# An antibody Fv against a Mur ligase middle domain protein

The target is a Mur ligase middle domain protein from Monoglobus, possibly a single domain of it.

Target sequence: MIRINNSLIINAESPNEIKNVIIDDLDIITCGLSLKSSVTASSIDDSGFLYCIQRGFSTCGSDEIILPQEFKIGWDKKAENIYPCLELVTLMLVSGKTPDEISENIYFYN

Starting Fv, numbered sequentially along each chain: VH: EVQLVESGGNLVQPGGSLRLSCEVSGFSSSAPYISWVRQAPGQGLEWLSIIWDPVQIEYAESVKDRFTISRPDSKNTLYLQMNSLRAEDTGTYFCARVQKTENIILLVWGQGTTVTVSS VL: DIQMTQSPSSLSASVGDRVTITCQASQDIDDDLNWYQQKPGKAPKLLIYGADVLRTGVSSKFSGSGSGTHFTLTISSLQPEDIATYYCQQGDTDILSFGGGTKVEIK

In silico complex, binder last:
């Protein structure tokens, strides 16, 4: 799991991670492969995946909420575990990178 | 420390309208998830609505089409617009900070504001 | 919508008694169940989330268990400060719902 300011980025498949955090003042962003998570992936193949925001969340240094949307992320081959990729893209968004900047400049070597 | 303060509760006649406010303070997030919950006198809690973001808002069927939750340009104040009020809308109205994992939790609650609908 | 049936609706017990409150969901909600305490004239307060996780700062006299459709809240040793109404709430769907509440009193 990754904490940045008051945001906590977690893997939805790791339920024990939630039990070890102070939840009172954190904005939780879940990465998962279901409709329940904050962010997910679709169209997963050997060339990349579609990163999907399912619920809006706050970003650092911005007064704006990033809204539900999708953008493509490329990789050299399909990852065995997509969760680190989801977490890293989410961290870049929370840190203030735009979807276009991420989609154009980020590429995973798996 | 996150705090929520409701206001705007008042006496209104049936068929009238009222706007409640929820002022949120003590956090650095630009747009926390917020839910409204009400409680009729001597009765249990009833969930009313939740706002995830400006385009994703959920309402209980009992208040759908009569109540509208909104967050205008101010990120620290949310509103519950209540129209076509009925006697059964009488109660204490709470706003709560929502936290979501696979579970939806009403983490921090305000103290409530009282609405009375009577002739 | 998911209906939550809570029982009993009220109970009265002696100081030091173990108290058990139950909550039943109309469909499988995994462990997406939360428990709240509401003292007279006060706002509700989260005690337990995810069926069995105690919120930080809440007394360990409170415990929760269950999954699927049947859940329990236990107070291991009832004290005067525990006089309150207790509510379960499912958080499995975006349409939330509460149980009817259990009013706990001391004899």
């Amino acid at each position: 799991m990754i904490r940045i300011n008051n945001s906590l980025i977690i893997n939805a498949e790791s339920p024990n991670e939630i039990k070890n955090v102070i939840i009172d003042d954190l904005d939780i962003i879940t990465c998962g492969l279901s409709l329940k998570s904050s962010v997910t992936a679709s169209s997963i193949d050997d060339s990349g995946f579609l990163y999907c925001i399912q619920r809006g969340f706050s970003t650092c240094g911005s007064d704006e909420i990033i809204l539900p949307q999708e953008f493509k992320i490329g990789w050299d081959k399909k990852a065995e575990n997509i969760y680190p990729c989801l977490e890293l893209v989410t961290l870049m968004l929370v840190s203030g990178k735009t979807p276009d900047e991420i989609s154009e400049n980020i590429y995973f070597y798996n | 420390e996150v705090q929520l303060v409701e206001s705007g509760g008042n006496l209104v006649q049936p068929g009238g309208s009222l706007r409640l406010s929820c002022e949120v303070s003590g956090f650095s997030s630009s747009a926390p998830y917020i839910s409204w919950v009400r409680q009729a006198p001597g009765q249990g809690l009833e969930w009313l609505s939740i706002i995830w973001d400006p385009v994703q808002i959920e309402y209980a069927e009992s208040v759908k089409d009569r109540f509208t939750i909104s967050r205008p340009d101010s990120k620290n104040t949310l509103y519950l617009q209540m129209n076509s009020l009925r006697a059964e809308d009488t109660g204490t109205y709470f706003c709560a900070r929502v936290q979501k994992t696979e579970n939806i939790i009403l983490l921090v609650w305000g103290q409530g504001t009282t609405v009375t609908v009577s002739s | 919508d998911i209906q939550m049936t809570q029982s009993p609706s009220s109970l009265s017990a002696s100081v030091g008694d173990r108290v058990t409150i139950t909550c039943q969901a109309s469909q499988d909600i995994d462990d997406d169940l939360n428990w709240y305490q509401q003292k007279p004239g006060k706002a509700p307060k989260l005690l337990i989330y995810g069926a069995d996780v105690l919120r930080t700062g809440v007394s360990s006299k409170f415990s929760g268990s269950g999954s699927g459709t049947h859940f329990t809240l236990t107070i291991s040793s009832l004290q005067p400060e525990d006089i309150a109404t207790y509510y379960c709430q499912q958080g499995d769907t975006d349409i939330l719902s509460f149980g009817g509440g259990t009013k706990v009193e001391i004899k």

All structures and binding outcomes here come from a prediction model, not from measurement.

## The rim of the heavy chain

The first step combines H:F27N, H:S28Q and H:S29T (H: and L: mark the binder's heavy and light chains; unprefixed residues are the target's). H:Phe27 grazes Asp25, H:Ser28 hydrogen-bonds to Asn6, and H:Ser29 bonds to Asp27 and Ser58. The prediction comes out level, so the starting design remains the template, the best so far. Those bonds disappear, but new ones from H:Ser30 to Asp27 and L:Gly50 to Lys19 may compensate.

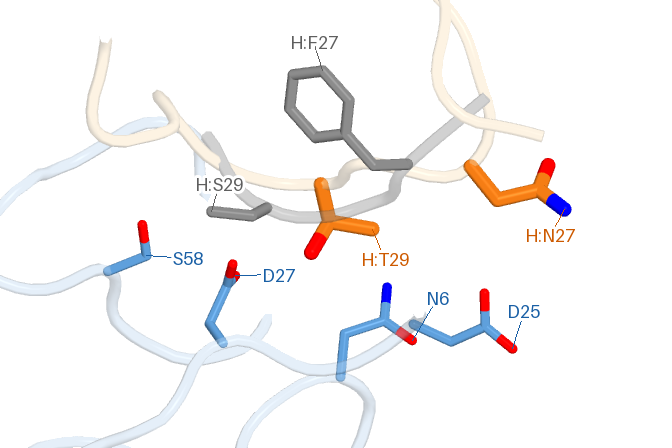
H:S29T and H:F27N near Asn6, Asp25, Asp27 and Ser58, with old side chains gray, new ones orange and target residues blue. Each close-up shows one of several predicted models, with close polar atoms joined by dashes; only those that persist from model to model count as bonds in the text.

Next come H:S30T and L:Y49Q. H:Ser30 bonds to Ser58 and rests on Asp63, while L:Tyr49 brushes Lys19, Val21 and Ile23. The calculation has no preference. The threonine keeps only the Asp63 contact, and the glutamine settles against Ile22.

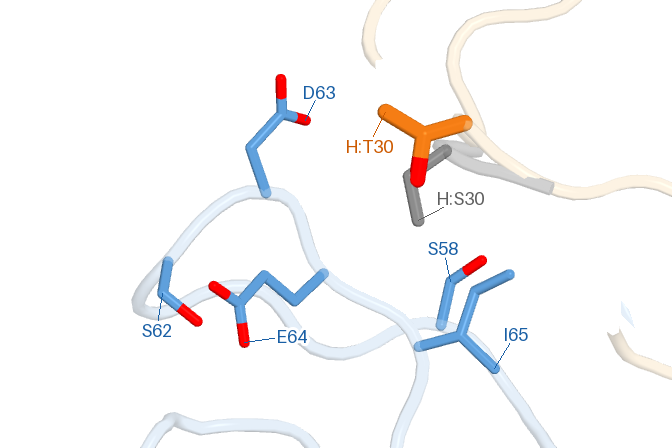
H:S30T beside Ser58, Asp63 and Ile65.

H:Y33A removes a tyrosine that hydrogen-bonds to the backbone of Gly56. This design comes out behind in the prediction. Alanine makes no lasting contact, presumably because it is too short and has no polar tip.

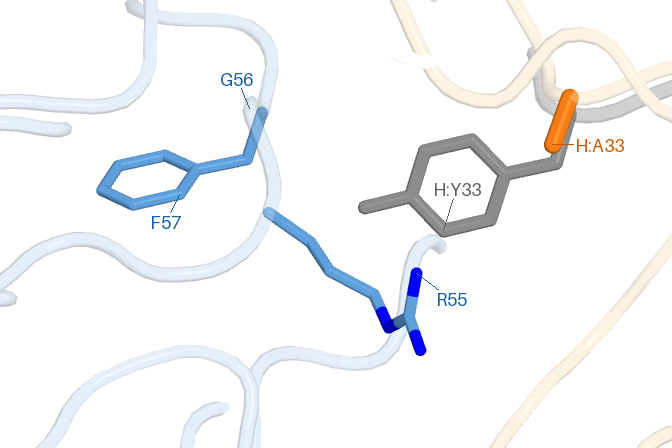
H:Y33A beside Arg55, Gly56 and Phe57.

## Around Ile23 and Arg55

H:L107I alters a leucine lying against Ile23 and Asp24. Predicted binding is essentially unchanged. Isoleucine only skims Asp24, and H:Ser29 loses its bond to Asp27, so a close fit here seems dispensable.

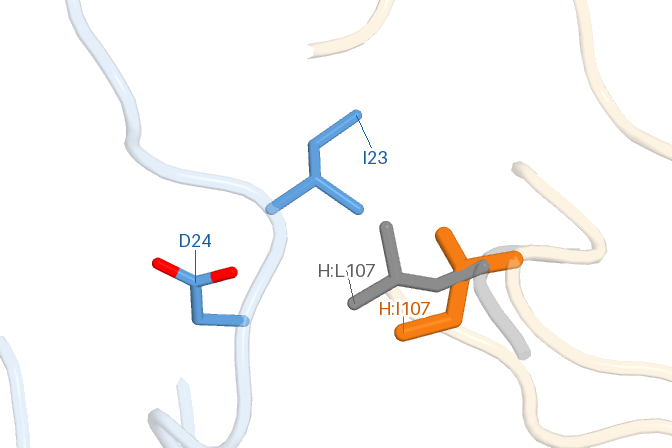
H:L107I beside Ile23 and Asp24.

L:Y49P replaces the loosely engaged framework tyrosine near Val21. The model rates the two alike. Proline meets Ile22 and H:Thr101 gains Thr30, perhaps offsetting the loss of H:Arg97's salt bridge to Asp27 and H:Gln99's bond to Leu26.

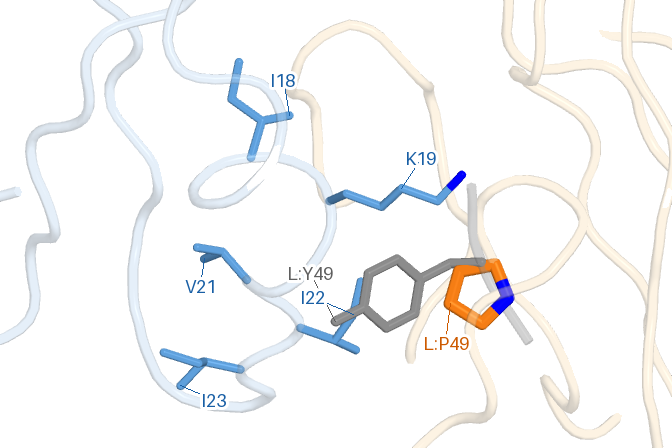
L:Y49P beside Lys19, Val21, Ile22 and Ile23.

H:L107I returns with L:D52Y and L:R55H, which replace salt bridges to Lys19 and Asp24, respectively. The result is a tie in the calculation. The isoleucine contacts Asp24, the tyrosine lies along Lys19, and the histidine hydrogen-bonds to Asp24. These charge pairs appear replaceable when other contacts stand in.

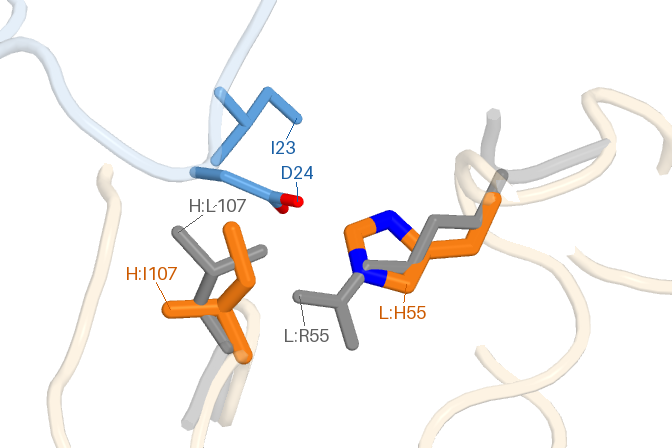
H:L107I and L:R55H beside Ile23 and Asp24.

H:W52F shrinks the ring that leans on Arg55. The design is about as likely to bind, by the model. Phenylalanine still covers the arginine, as expected of an aromatic face next to a cation. Elsewhere, packing on Ile22 appears and H:Gln56 loses its bond to Gln54.

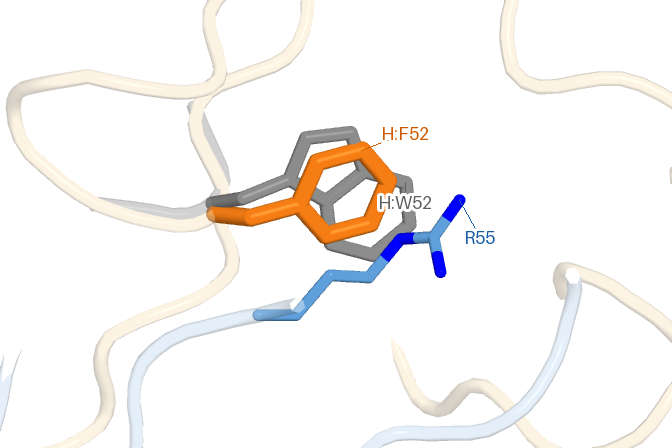
H:W52F beside Arg55.

H:Y33W and L:R55H together change the partners of the Gly56 backbone and Asp24. The pair is disfavored by the calculation. Tryptophan only glances off Ile28, Ser38 and Gly56, and histidine hardly reaches Asp24. The missing tyrosine hydroxyl is the likelier cause, given the alanine result, though this step cannot separate the two.

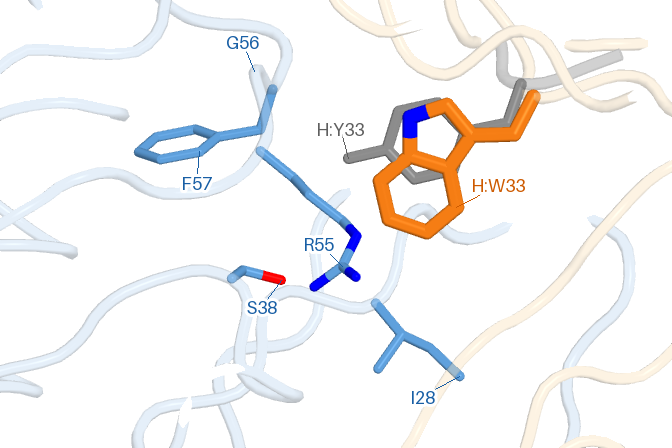
H:Y33W among Ile28, Ser38, Arg55 and Gly56.

## The surface around Lys36

H:K100H and H:E102F both fall in CDR-H3. H:Lys100 bonds to the Lys36 backbone and lies against Lys36 and the like-charged Arg55, while H:Glu102 scarcely meets Ala12 and Lys36. This is a better predicted binder, and it becomes the template. Histidine keeps the packing, and phenylalanine spreads over Ala12, Ile18, Thr30, Lys36 and Ser37. Relief of repulsion and burial of a partly nonpolar patch are both plausible, and neither is tested alone.

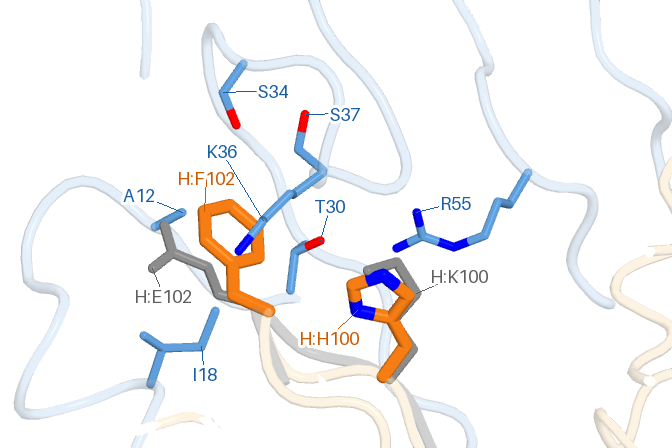
H:E102F and H:K100H among Ala12, Ile18, Thr30, Lys36, Ser37 and Arg55.

L:D92G deletes a carboxylate paired with Lys36. The variant is less likely to bind, by the model. Glycine leaves only a faint contact, and packing by H:Phe102 on Ile18 and L:Asp31 on Lys19 also goes. The salt bridge probably helps seat this region.

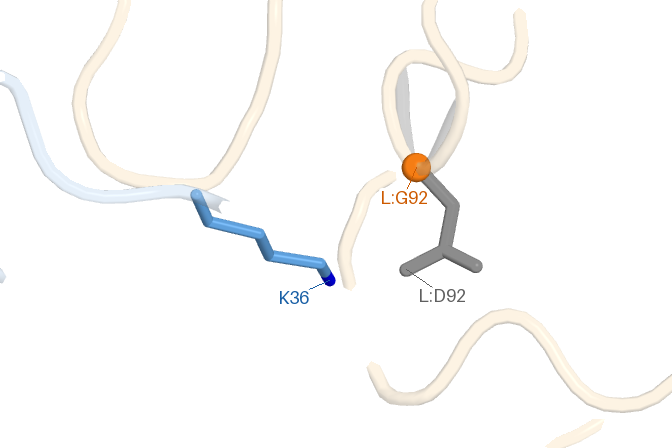
L:D92G beside Lys36.

## From Ile18 to Ile23, and the neighboring loops

L:Y49R changes the tyrosine that, in this template, rests on Ile22. It comes out ahead in the prediction and is carried forward. Arginine hydrogen-bonds to the backbone of Ile18 and Val21 and lies along Ile23. CDR-H3 also gains contacts, while CDR-H2 loses some. A long side chain tipped with donors can apparently reach carbonyls that tyrosine, glutamine and proline leave unused.

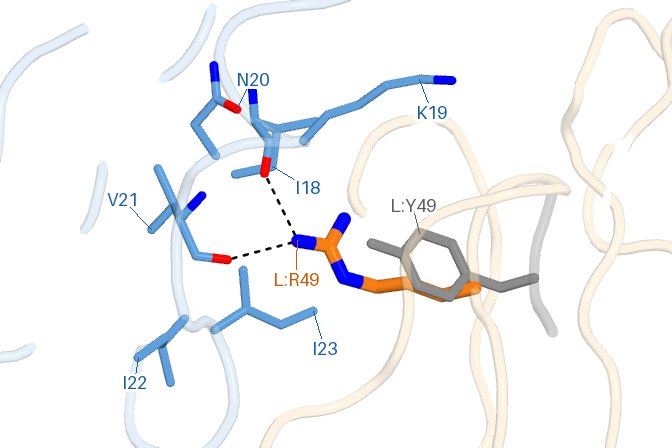
L:Y49R beside Ile18, Val21, Ile22 and Ile23.

The next step makes H:D53S, H:F102M and L:G50Q. H:Asp53 bonds to the Gly56 backbone and contacts Leu67 and Pro68. H:Phe102 covers Ile10, Asn11, Ala12, Thr30 and Ser37 and bonds through its backbone to Lys36, and L:Gly50 just grazes Lys19. The calculation favors the combination, which becomes the template.

Serine makes little contact, but H:Gln56 now bonds to the backbone of Gln54 and Gly56. Methionine keeps much of the patch and the Lys36 bond, and the new glutamine lies against Ile18 and Lys19. The added packing and rearranged bonds may both help, but no single change can be credited.

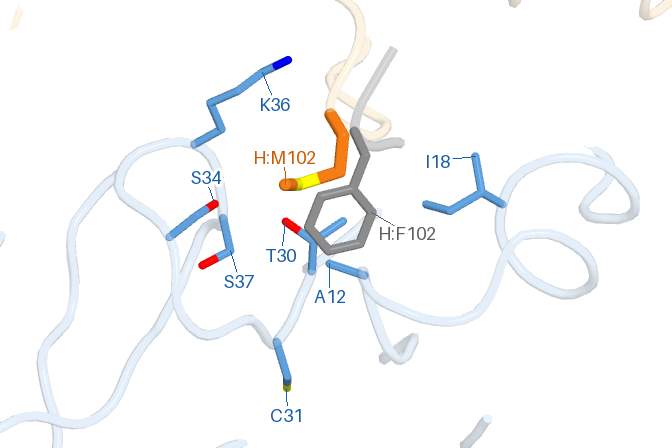
H:F102M among Ala12, Thr30, Lys36 and Ser37.

H:A31T and H:T101L enlarge residues that touch Ile65 and Ile28, respectively. Predicted binding holds steady. The new threonine keeps Ile65 and adds a backbone bond to Ser58, while leucine shifts to Ile18 and Val21. H:Arg97 loses its bond to Asp24 and H:Ile105 leaves Ile23, so gains and losses may cancel.

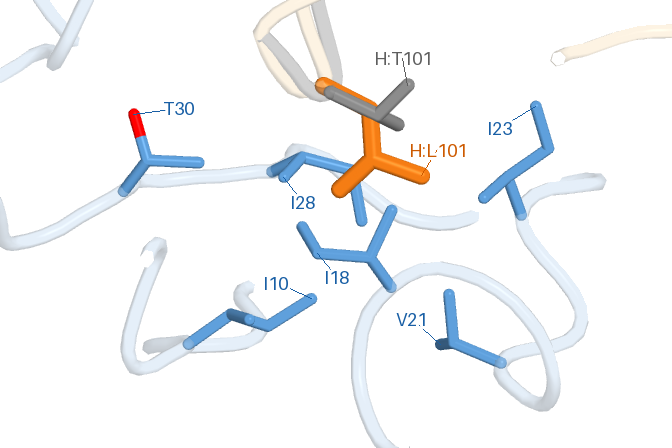
H:T101L among Ile18, Val21 and Ile28.

H:S30T is now paired with L:D31V. The serine bonds to Ser58 and the Asp63 backbone, and the aspartate pairs with Lys19. Neither design leads in the prediction. Threonine retains just the Ser58 bond and valine makes no steady contact, perhaps tolerable because Lys19 has another acidic partner in L:Asp52.

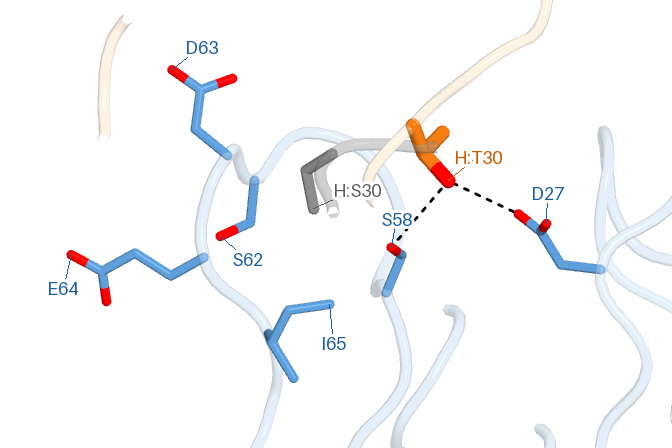
H:S30T beside Ser58 and Asp63.

## The Arg55 loop and Lys36

H:Y33W is combined with H:S53Y. H:Tyr33 lies against Arg55 and Gly56 and bonds to the latter's backbone, while H:Ser53 skims Ile65, Leu67 and Pro68. The result is a poorer predicted binder. The new tyrosine packs against Ile65 and Leu67, but tryptophan again fails to make the Gly56 bond, and H:His100 lets go of Arg55. Losing H:Tyr33 is the common thread with the earlier setbacks at this site, although H:S53Y may contribute.

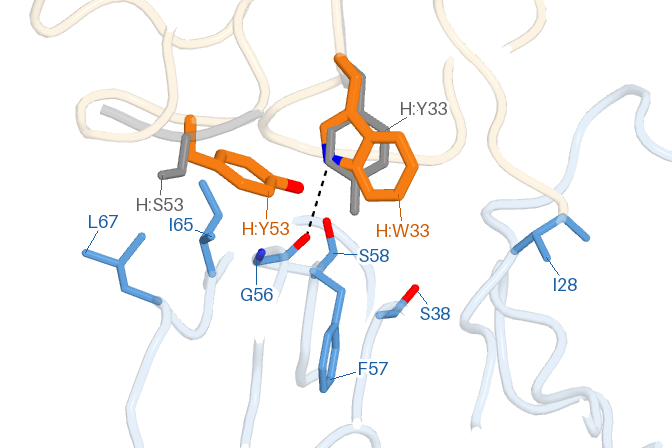
H:S53Y and H:Y33W near Ile28, Gly56, Ile65 and Leu67.

H:W52H puts a smaller, polar ring in place of the tryptophan on Arg55. It falls behind in the prediction. Histidine still touches the arginine, but H:Tyr33 no longer does, H:Gln56 loses its Gly56 bond, and H:Ala31 leaves Ile65. Since phenylalanine was tolerated on an earlier template, a hydrophobic ring may be what holds these neighbors in place.

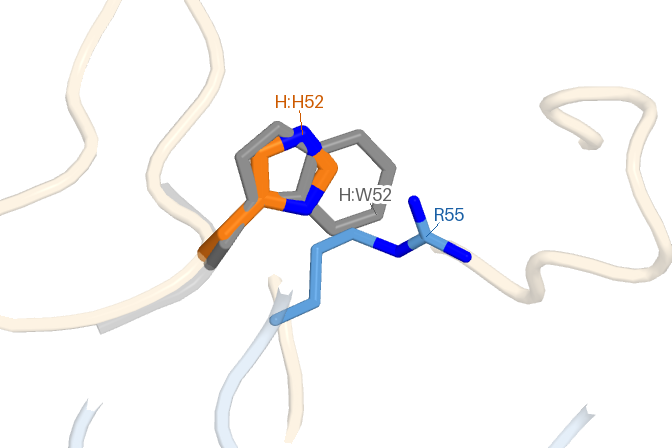
H:W52H beside Arg55.

L:D92E lengthens the acid paired with Lys36. The model finds little difference, and the template stays. Glutamate preserves the salt bridge, suggesting, alongside the glycine result, that charge matters more than exact length.

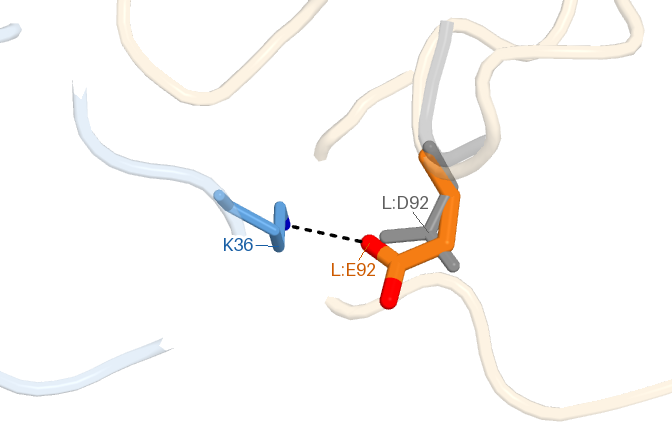
L:D92E beside Lys36.

## The resulting interface

The best design carries H:D53S, H:K100H, H:E102M, L:Y49R and L:G50Q. It is a far better predicted binder than the start, and the model is confident of its interface.

Its sequence is: VH: EVQLVESGGNLVQPGGSLRLSCEVSGFSSSAPYISWVRQAPGQGLEWLSIIWSPVQIEYAESVKDRFTISRPDSKNTLYLQMNSLRAEDTGTYFCARVQHTMNIILLVWGQGTTVTVSS VL: DIQMTQSPSSLSASVGDRVTITCQASQDIDDDLNWYQQKPGKAPKLLIRQADVLRTGVSSKFSGSGSGTHFTLTISSLQPEDIATYYCQQGDTDILSFGGGTKVEIK

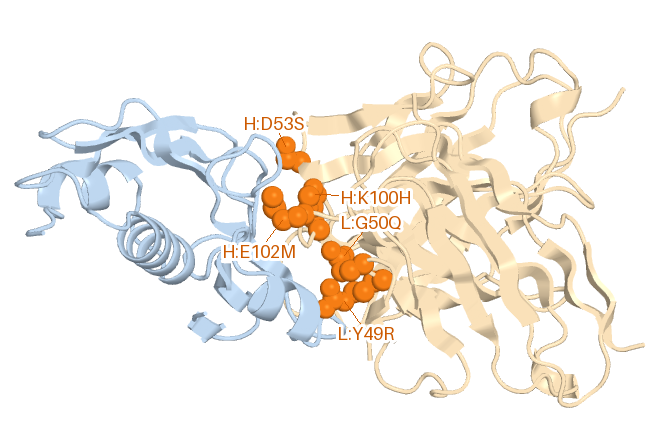
The final complex, with the target pale blue, the binder pale orange and side chains that differ from the start as orange spheres.

At the target's Arg55 and Gly56, the predictions favor H:Tyr33 for its hydrogen bond to the backbone, and a hydrophobic aromatic at H:52. At Lys36 they favor an acid at L:92, either aspartate or glutamate. Along Ile18 to Ile23, they favor arginine at L:49 to reach the backbone carbonyls.

With support only from combined changes, they also favor histidine over lysine at H:100, methionine or phenylalanine at H:102 over Ala12 and Thr30, serine at H:53 and glutamine at L:50. H:Arg97 and H:Gln99 grip the stretch from Ile23 to Ile28, but are never varied. H:27 to H:31, H:107 and the individual salt bridges to Lys19 look more forgiving.

The calculation argues against replacing H:Tyr33 with alanine or tryptophan, putting histidine at H:52, or stripping the acidic side chain from L:92.